Nanobody variants against an ECF sigma factor

The target was an RNA polymerase sigma-70 factor (ECF subfamily) from Rhodospirillales.

Target sequence: MKLGSGGGTPDGKLLDGIAKGDRDAFTAFYQRHNRALFAFLVKLVRERELAEEVLSETMLEVWRQAGRFEGKSSVTTWLFSIGHHKAVSRLRKKREVALDDDVAAAIEDQAPGPDSIAAGQGMSRLLQGLMEKLSLDHREILHLAYFQEFSVQEIADTLDLPENTVKTRMFYARQKLKGMLEAAGVKGASV

Starting nanobody, numbered sequentially along the chain: QVQLVESGGALVQPGGSLRLSCAASGFTFLLADMRWYRQAPGKEREWVAGIGVLSGYIKYEDSVKGRFTISRDDARNTVYLQMNSLKPEDTAVYYCAKLGDSFSSEEVDYWGQGTQVTVSS

Predicted starting complex, target first:
């Protein structure tokens, strides 16, 4: 079993401390994980304020449930699973409100055109912008794979999916991005 | 046609440095996972390093960790291998490779022609 990267107390020991009410352990855990978790959450909910609320709710759940961590998965996988569940719940509520409201039209953003992309930074911005237009299922998988460096097994554990489903969904998410890049006029987007 | 063209291989002394380049065309480079492999005389081709989309992951074979750095330039459709502290054991033909579109596949779709690196006193 891998220990967390970087020097310091292993996540499992931090959780043991949190379960006993150790506030320093909680602060260390929060400081270690908040940025990566926020990056994931903001890509899911596509709104910074909502992502901050979900982050807070997730960390509160960690505080409450640290003693119930069973070690069947890594701590990072467990943490992201909690965050994912809360983000999906909040998105379901937001969709219900948007159906009563003009805000529903603001859910779909437009990608920048090819002529607004001049350098490698521009290509990276274009791709990240196109990823935001994907379905929730595709966004979550691509983010976990590309930015959190999760293995197929870790993604499967985080999203509560069979590994074969993760592989298939990843394939189709990448194919969708390819089509969107072609529609935006990016060279080399081919069969 | 997919093309992968490696360059930068040379004869260098132990402890020296080289930077290999692989110019890619004929596919959507931005969405491709790219690898470097090498093949020493009389040996099987072996994986050296890999880099994912948006540099989201970077991995190295244990014997090159800390000495080699893989990177990509998506504007130029080029992947690089910076090789420092070169050893005679690093002598090989180095190949650029494009992986298939399946994430779980370690299978190479296309190989480059290779570039020779020789480390000798």
């Amino acid at each position: 079993m891998k220990l967390g990267s970087g020097g310091g107390t292993p996540d499992g020991k931090l959780l043991d401390g949190i379960a006993k009410g150790d506030r320093d352990a909680f602060t260390a855990f929060y400081q270690r994980h908040n940025r990566a978790l926020f990056a994931f959450l903001v890509k899911l909910v596509r709104e910074r304020e909502l992502a901050e609320e979900v982050l807070s709710e997730t960390m509160l759940e960690v505080w409450r449930q640290a003693g119930r961590f069973e070690g069947k998965s890594s701590v990072t996988t467990w943490l992201f699973s909690i965050g994912h569940h809360k983000a999906v719940s909040r998105l379901r509520k937001k969709r219900e409100v948007a159906l009563d409201d003009d805000v529903a039209a603001a859910i779909e953003d437009q990608a920048p055109g090819p002529d607004s992309i001049a350098a490698g930074q521009g290509m990276s911005r274009l791709l990240q912008g196109l990823m935001e237009k994907l379905s929730l299922d595709h966004r979550e998988i691509l983010h976990l794979a590309y930015f959190q460096e999760f293995s197929v097994q870790e993604i499967a554990d985080t999203l509560d999916l069979p590994e074969n489903t993760v592989k298939t969904r990843m394939f189709y998410a990448r194919q969708k991005l390819k089509g969107m890049l072609e529609a935006a006029g990016v060279k080399g987007a081919s069969v | 046609q997919v093309q992968l063209v490696e360059s930068g291989g040379a004869l260098v002394q132990p402890g020296g440095s080289l930077r290999l380049s692989c110019a890619a065309s004929g596919f959507t480079f931005l969405l491709a996972d790219m690898r470097w492999y090498r093949q020493a005389p009389g040996k099987e081709r072996e994986w050296v390093a890999g880099i994912g989309v948006l540099s989201g992951y970077i991995k190295y074979e244990d014997s090159v960790k800390g000495r080699f750095t893989i990177s990509r330039d998506d504007a130029r459709n080029t992947v690089y291998l910076q090789m420092n502290s070169l050893k005679p054991e690093d002598t090989a033909v180095y190949y650029c490779a494009k992986l298939g579109d399946s994430f779980s596949s370690e299978e190479v779709d296309y190989w480059g022609q290779g570039t020779q690196v020789t480390v000798s006193s």

All structures and outcomes described here were predicted by computer, and no binding was measured.

The first trial put tryptophan in place of Leu31 in the binder's CDR1, and computed binding went down. Leucine had nestled among the target's helical residues Leu127, Leu177, Lys178 and Leu181, with its backbone hydrogen-bonded to Arg174. The variant could not be placed reliably, perhaps because tryptophan was too bulky. The starting design remained the template, the best design so far and the basis for the next trial.

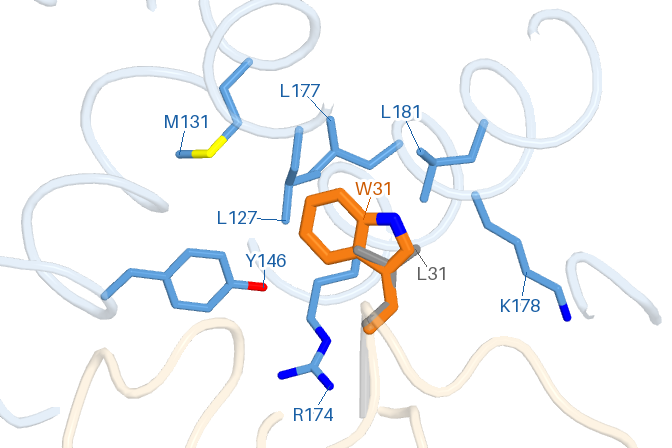
Tryptophan (orange) in place of Leu31 (gray), overlaid on the template's pose, with target Leu127, Leu177 and Leu181 (blue). Throughout, dashed lines are the polar contacts of just the one model drawn; some don't hold up in repeat predictions, and the text doesn't count them.

Serine in place of Leu31 also ranked lower, and gave no dependable pose. A small polar side chain probably could not replace leucine's hydrophobic packing against the target's leucines.

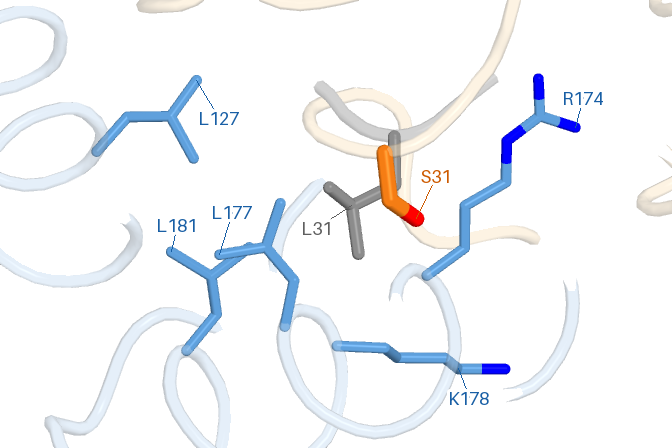
Serine in place of Leu31, with target Leu127, Leu177 and Leu181.

With glycine in place of Leu54 in CDR2, predicted affinity was lower. Leucine had rested against target Ser124, Leu127, Gln128 and Phe147. The variant's placement was uncertain, but removing the side chain would be expected to uncover that patch and loosen the loop.

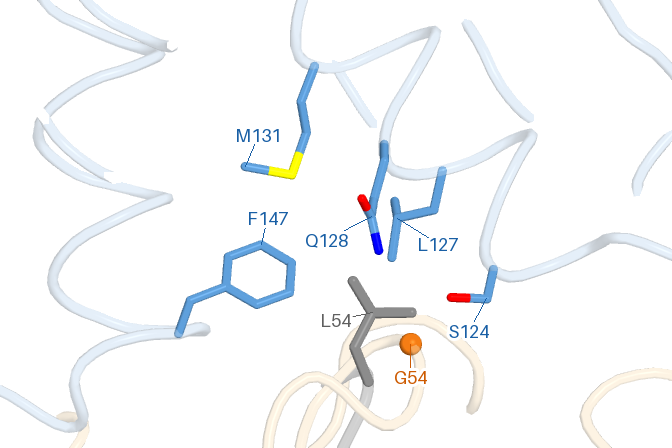
Glycine in place of Leu54, with target Ser124, Leu127, Gln128 and Phe147.

The fourth trial combined arginine in place of Leu54 with aspartate in place of Ser104 in CDR3, and ranked far lower. No reliable complex emerged. Serine had made no lasting contact, whereas leucine had occupied a partly hydrophobic patch where burying a charge could be costly. This trial alone could not separate the two effects.

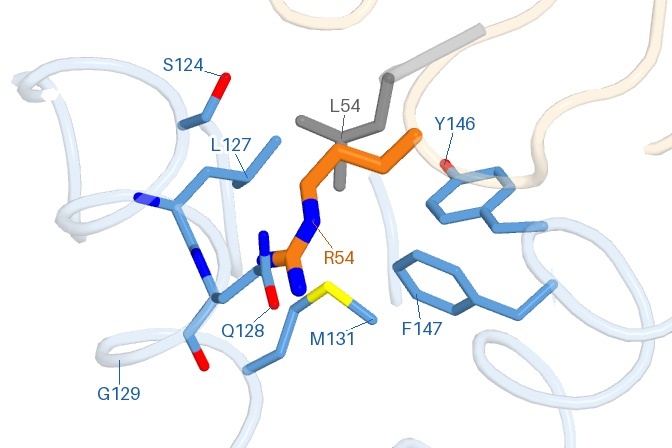
Arginine in place of Leu54, overlaid on the template's pose, with target Leu127, Gln128 and Phe147.

Isoleucine in place of Leu30, together with phenylalanine in place of Leu31, sent computed binding down. Both original CDR1 leucines had touched target Leu127 and Leu181, and the variant's contacts could not be established. The aromatic ring may have fitted poorly, as suspected for tryptophan, although it was not tested alone.

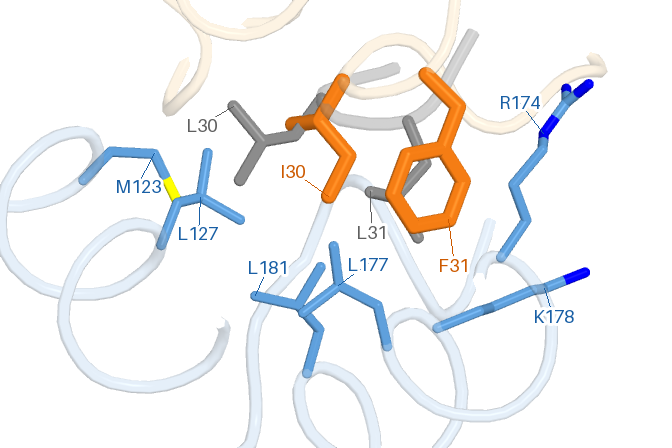
Isoleucine in place of Leu30 and phenylalanine in place of Leu31, with target Met123, Leu127 and Leu181.

Aspartate in place of Ser104, this time alone, left predicted affinity about the same, and the template was kept. Unlike serine, aspartate touched target Val152 and formed a salt bridge with Lys167. The cost of drawing charged groups out of water may have cancelled the benefit. The result also pointed to arginine as the main liability in the fourth trial.

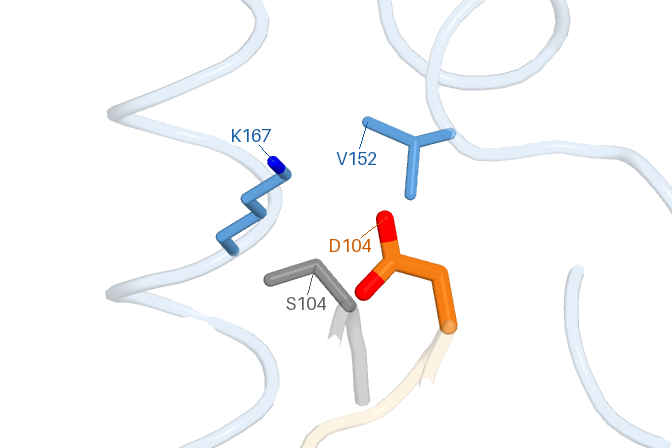
Aspartate in place of Ser104, with target Val152 and Lys167.

The seventh trial paired isoleucine in place of Leu30 with glutamate in place of Ser102 in CDR3, and ranked higher. Isoleucine kept the contacts with target Leu127 and Leu181 and also reached Met123, while binder Phe103 gained a contact with target Ile155. Neither serine nor glutamate at binder position 102 engaged the target consistently. Broader hydrophobic packing was a plausible explanation, but neither substitution could be credited separately. Both were carried into the new template.

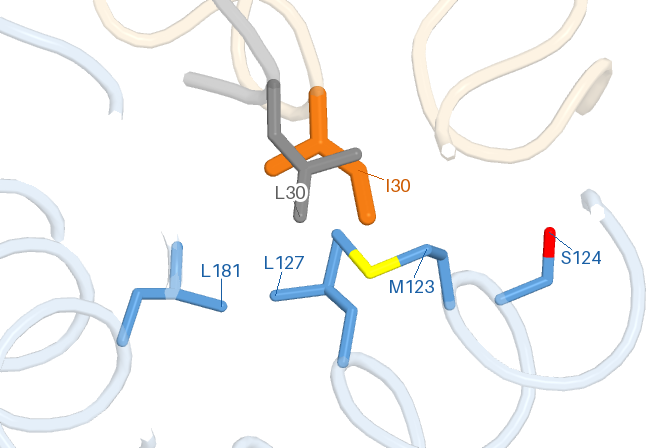
Isoleucine in place of Leu30, with target Met123, Leu127 and Leu181.

With glutamate in place of both Asp101 and Phe103 in CDR3, computed binding went down. Phenylalanine had lain against target Ala145, Ser151, Val152, Ile155, Val166 and Met170; its replacement made a salt bridge with Lys167 instead. Binder position 101 exchanged a salt bridge with target Arg174 for one with Lys178, and its backbone hydrogen-bonded to Arg174. The nanobody also shifted, and its Phe27 lost a backbone hydrogen bond with target Gly188. The new charge pairs apparently did not repay these losses.

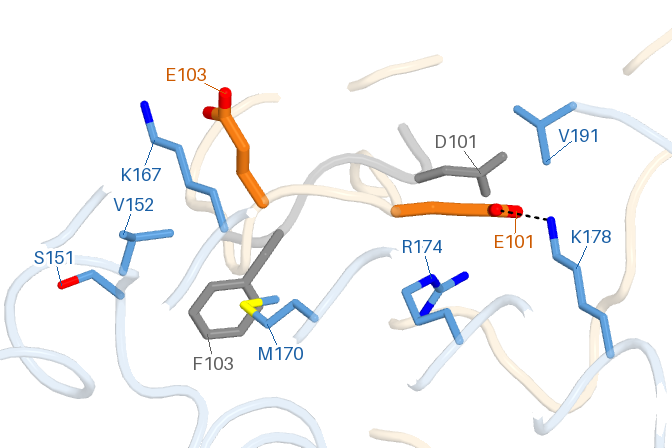
Glutamate in place of Asp101 and Phe103, with target Lys167, Met170, Arg174 and Lys178.

Glutamate in place of Phe103 alone likewise ranked lower, this time without a trustworthy pose. That substitution was therefore unfavorable by itself, probably because a carboxylate suited the largely nonpolar patch poorly.

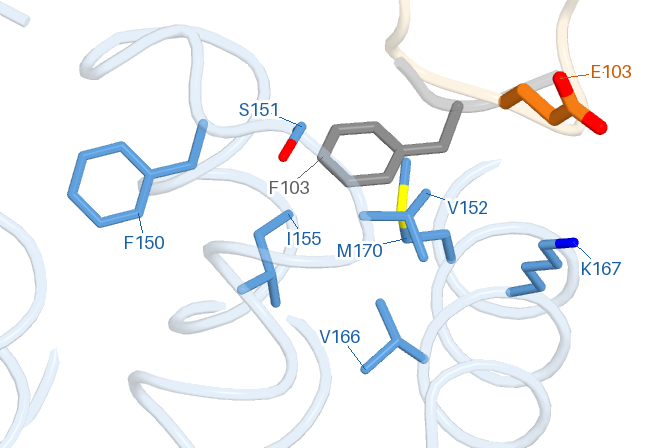
Glutamate in place of Phe103, with target Val152, Ile155, Val166 and Met170.

The tenth trial put tryptophan in place of Leu54 and leucine in place of Ile58, both in CDR2, and predicted affinity was lower. Tryptophan retained target Leu127 and Phe147 but traded Ser124 and Gln128 for Met131 and Tyr146. Binder position 58 had no persistent contact before or after. The contacts did not clearly explain the decline, and neither substitution was kept.

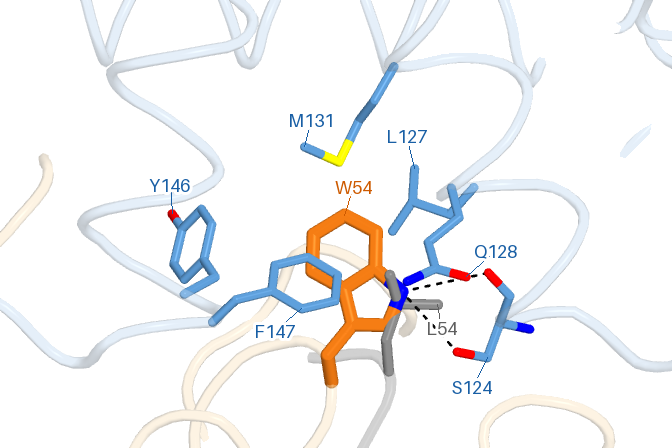
Tryptophan in place of Leu54, with target Leu127, Met131, Tyr146 and Phe147.

Phenylalanine in place of Val53 in CDR2 drove computed binding sharply down. Valine had leaned against Tyr146 on a target helix, and the variant had no convincing placement. The space that held a compact valine was probably too tight for an aromatic ring.

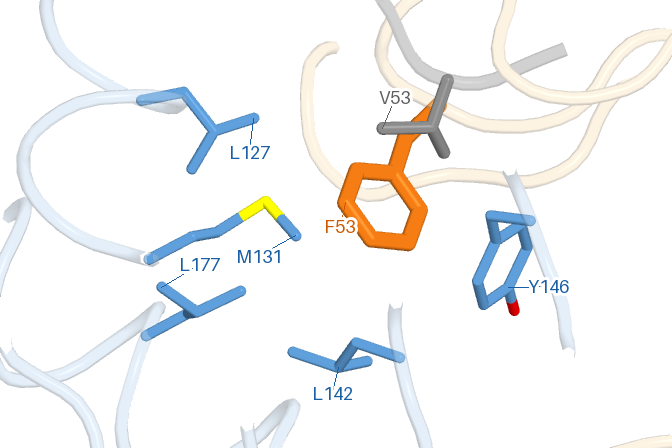
Phenylalanine in place of Val53, with target Leu127, Leu142, Tyr146 and Leu177.

A variant with threonine in place of Leu31 and asparagine in place of Phe103 ranked far lower. Its position on the target was unresolved. The original side chains had covered separate hydrophobic patches, around target Leu177 and Met170 respectively, so making both polar probably weakened two anchors at once. Their individual shares remained unknown.

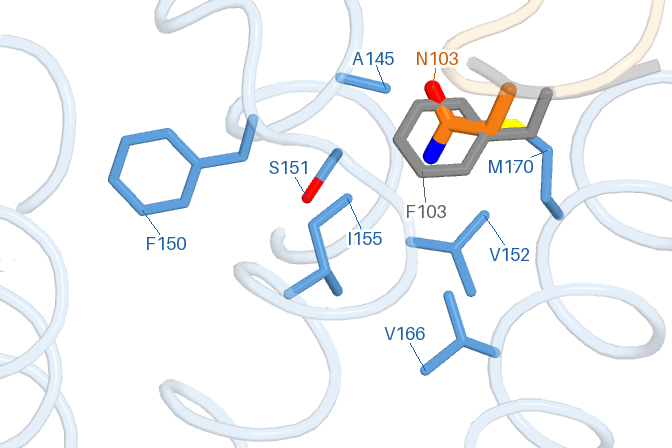
Asparagine in place of Phe103, overlaid on the template's pose, with target Val152, Ile155 and Met170.

With isoleucine in place of Phe103, predicted affinity was higher. Isoleucine preserved the contacts with target Ala145, Ser151, Val152, Ile155 and Met170, though not Val166. Binder Thr28 gained packing and a hydrogen bond to the backbone at target Ala189, and binder Ser104 bonded to the backbone of target Phe150. The bond between binder Phe27 and target Gly188 was lost. A smaller side chain that was still hydrophobic may have let the loops settle better. This variant became the template.

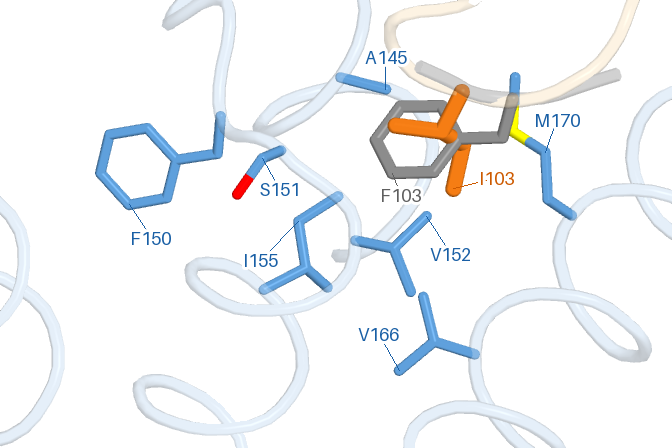
Isoleucine in place of Phe103, with target Ala145, Val152, Ile155 and Met170.

The fourteenth trial put arginine in place of Tyr57 in CDR2, and computed binding went up. Tyrosine had simply rested against Glu149 in a target loop. Arginine kept that contact and hydrogen-bonded to the backbones of target Ala145, Glu149 and Phe150, while its own backbone bonded to Glu149. Its long side chain, rich in hydrogen-bond donors, probably suited the carbonyl oxygens where the helix gave way to the loop. Among other changes, binder Asp101 gained a salt bridge with target Lys178, and binder Lys59 lost one with target Glu149. Arg57 joined the template.

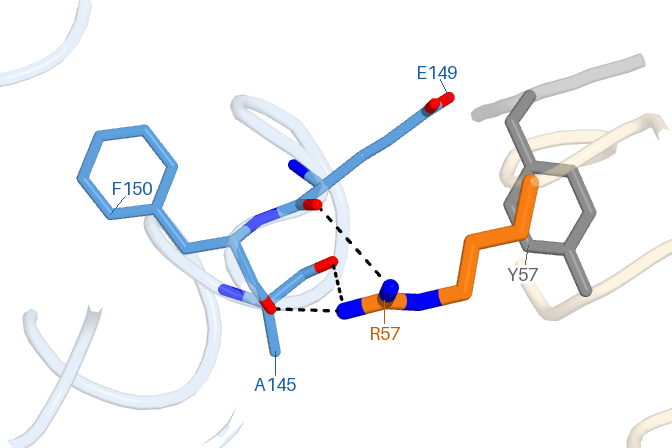
Arginine in place of Tyr57, with target Ala145, Glu149 and Phe150.

Glycine in place of Ser104 left the ranking essentially unchanged and was not adopted. Serine had only grazed target Val152 in this template, and glycine made no sustained contact, so there was apparently little to lose.

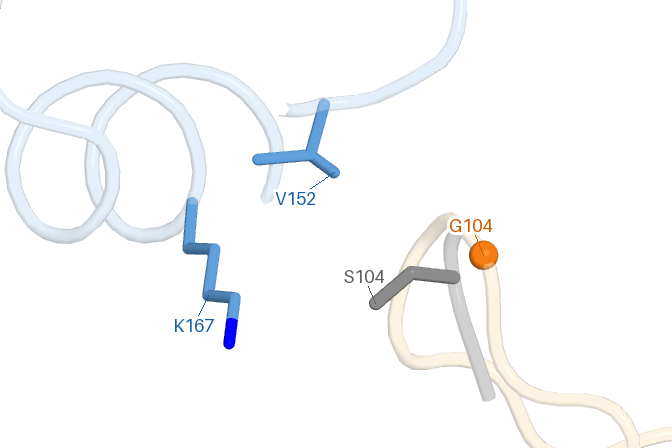
Glycine in place of Ser104, with target Val152 and Lys167.

The best design overall came from the fourteenth trial and carried Ile30, Arg57, Glu102 and Ile103. It ranked far higher than the start, and its interface was predicted with moderate confidence.

Final sequence: QVQLVESGGALVQPGGSLRLSCAASGFTFILADMRWYRQAPGKEREWVAGIGVLSGRIKYEDSVKGRFTISRDDARNTVYLQMNSLKPEDTAVYYCAKLGDEISSEEVDYWGQGTQVTVSS

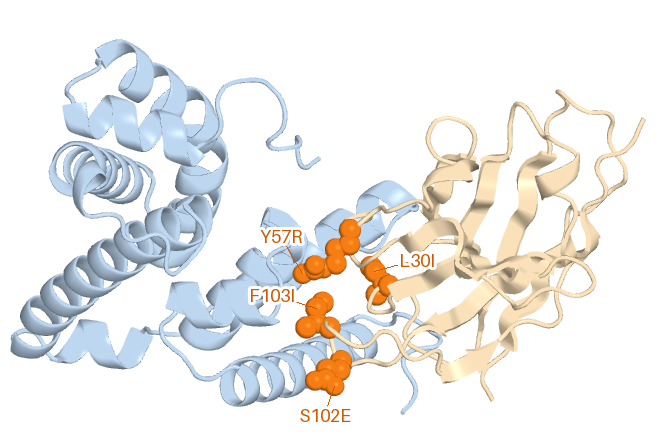
The final complex, with the target pale blue, the binder pale orange and the side chains that differed from the start as orange spheres.

Taken together, the predictions favored moderately sized aliphatic side chains against the target's helices. Binder Ile30 and Leu31 covered the surface around target Leu127 and Leu181, binder Val53 met target Tyr146, and binder Leu54 lay against target Leu127 and Phe147. At binder position 103, isoleucine was preferred, although only its contact with target Met170 persisted in the final model. Around this core, the predictions favored arginine at binder position 57 for bonding to the target's backbone, and the best design retained Asp101 paired with target Arg174 and Lys178. Binder position 104 was indifferent to the replacements tried, even one that added a salt bridge.

The predictions argued against tryptophan or serine at binder position 31, phenylalanine at 53, glycine and probably arginine at 54, and glutamate at 103. At these positions they favored nonpolar side chains of fitting size over extra bulk, lost packing or added charge.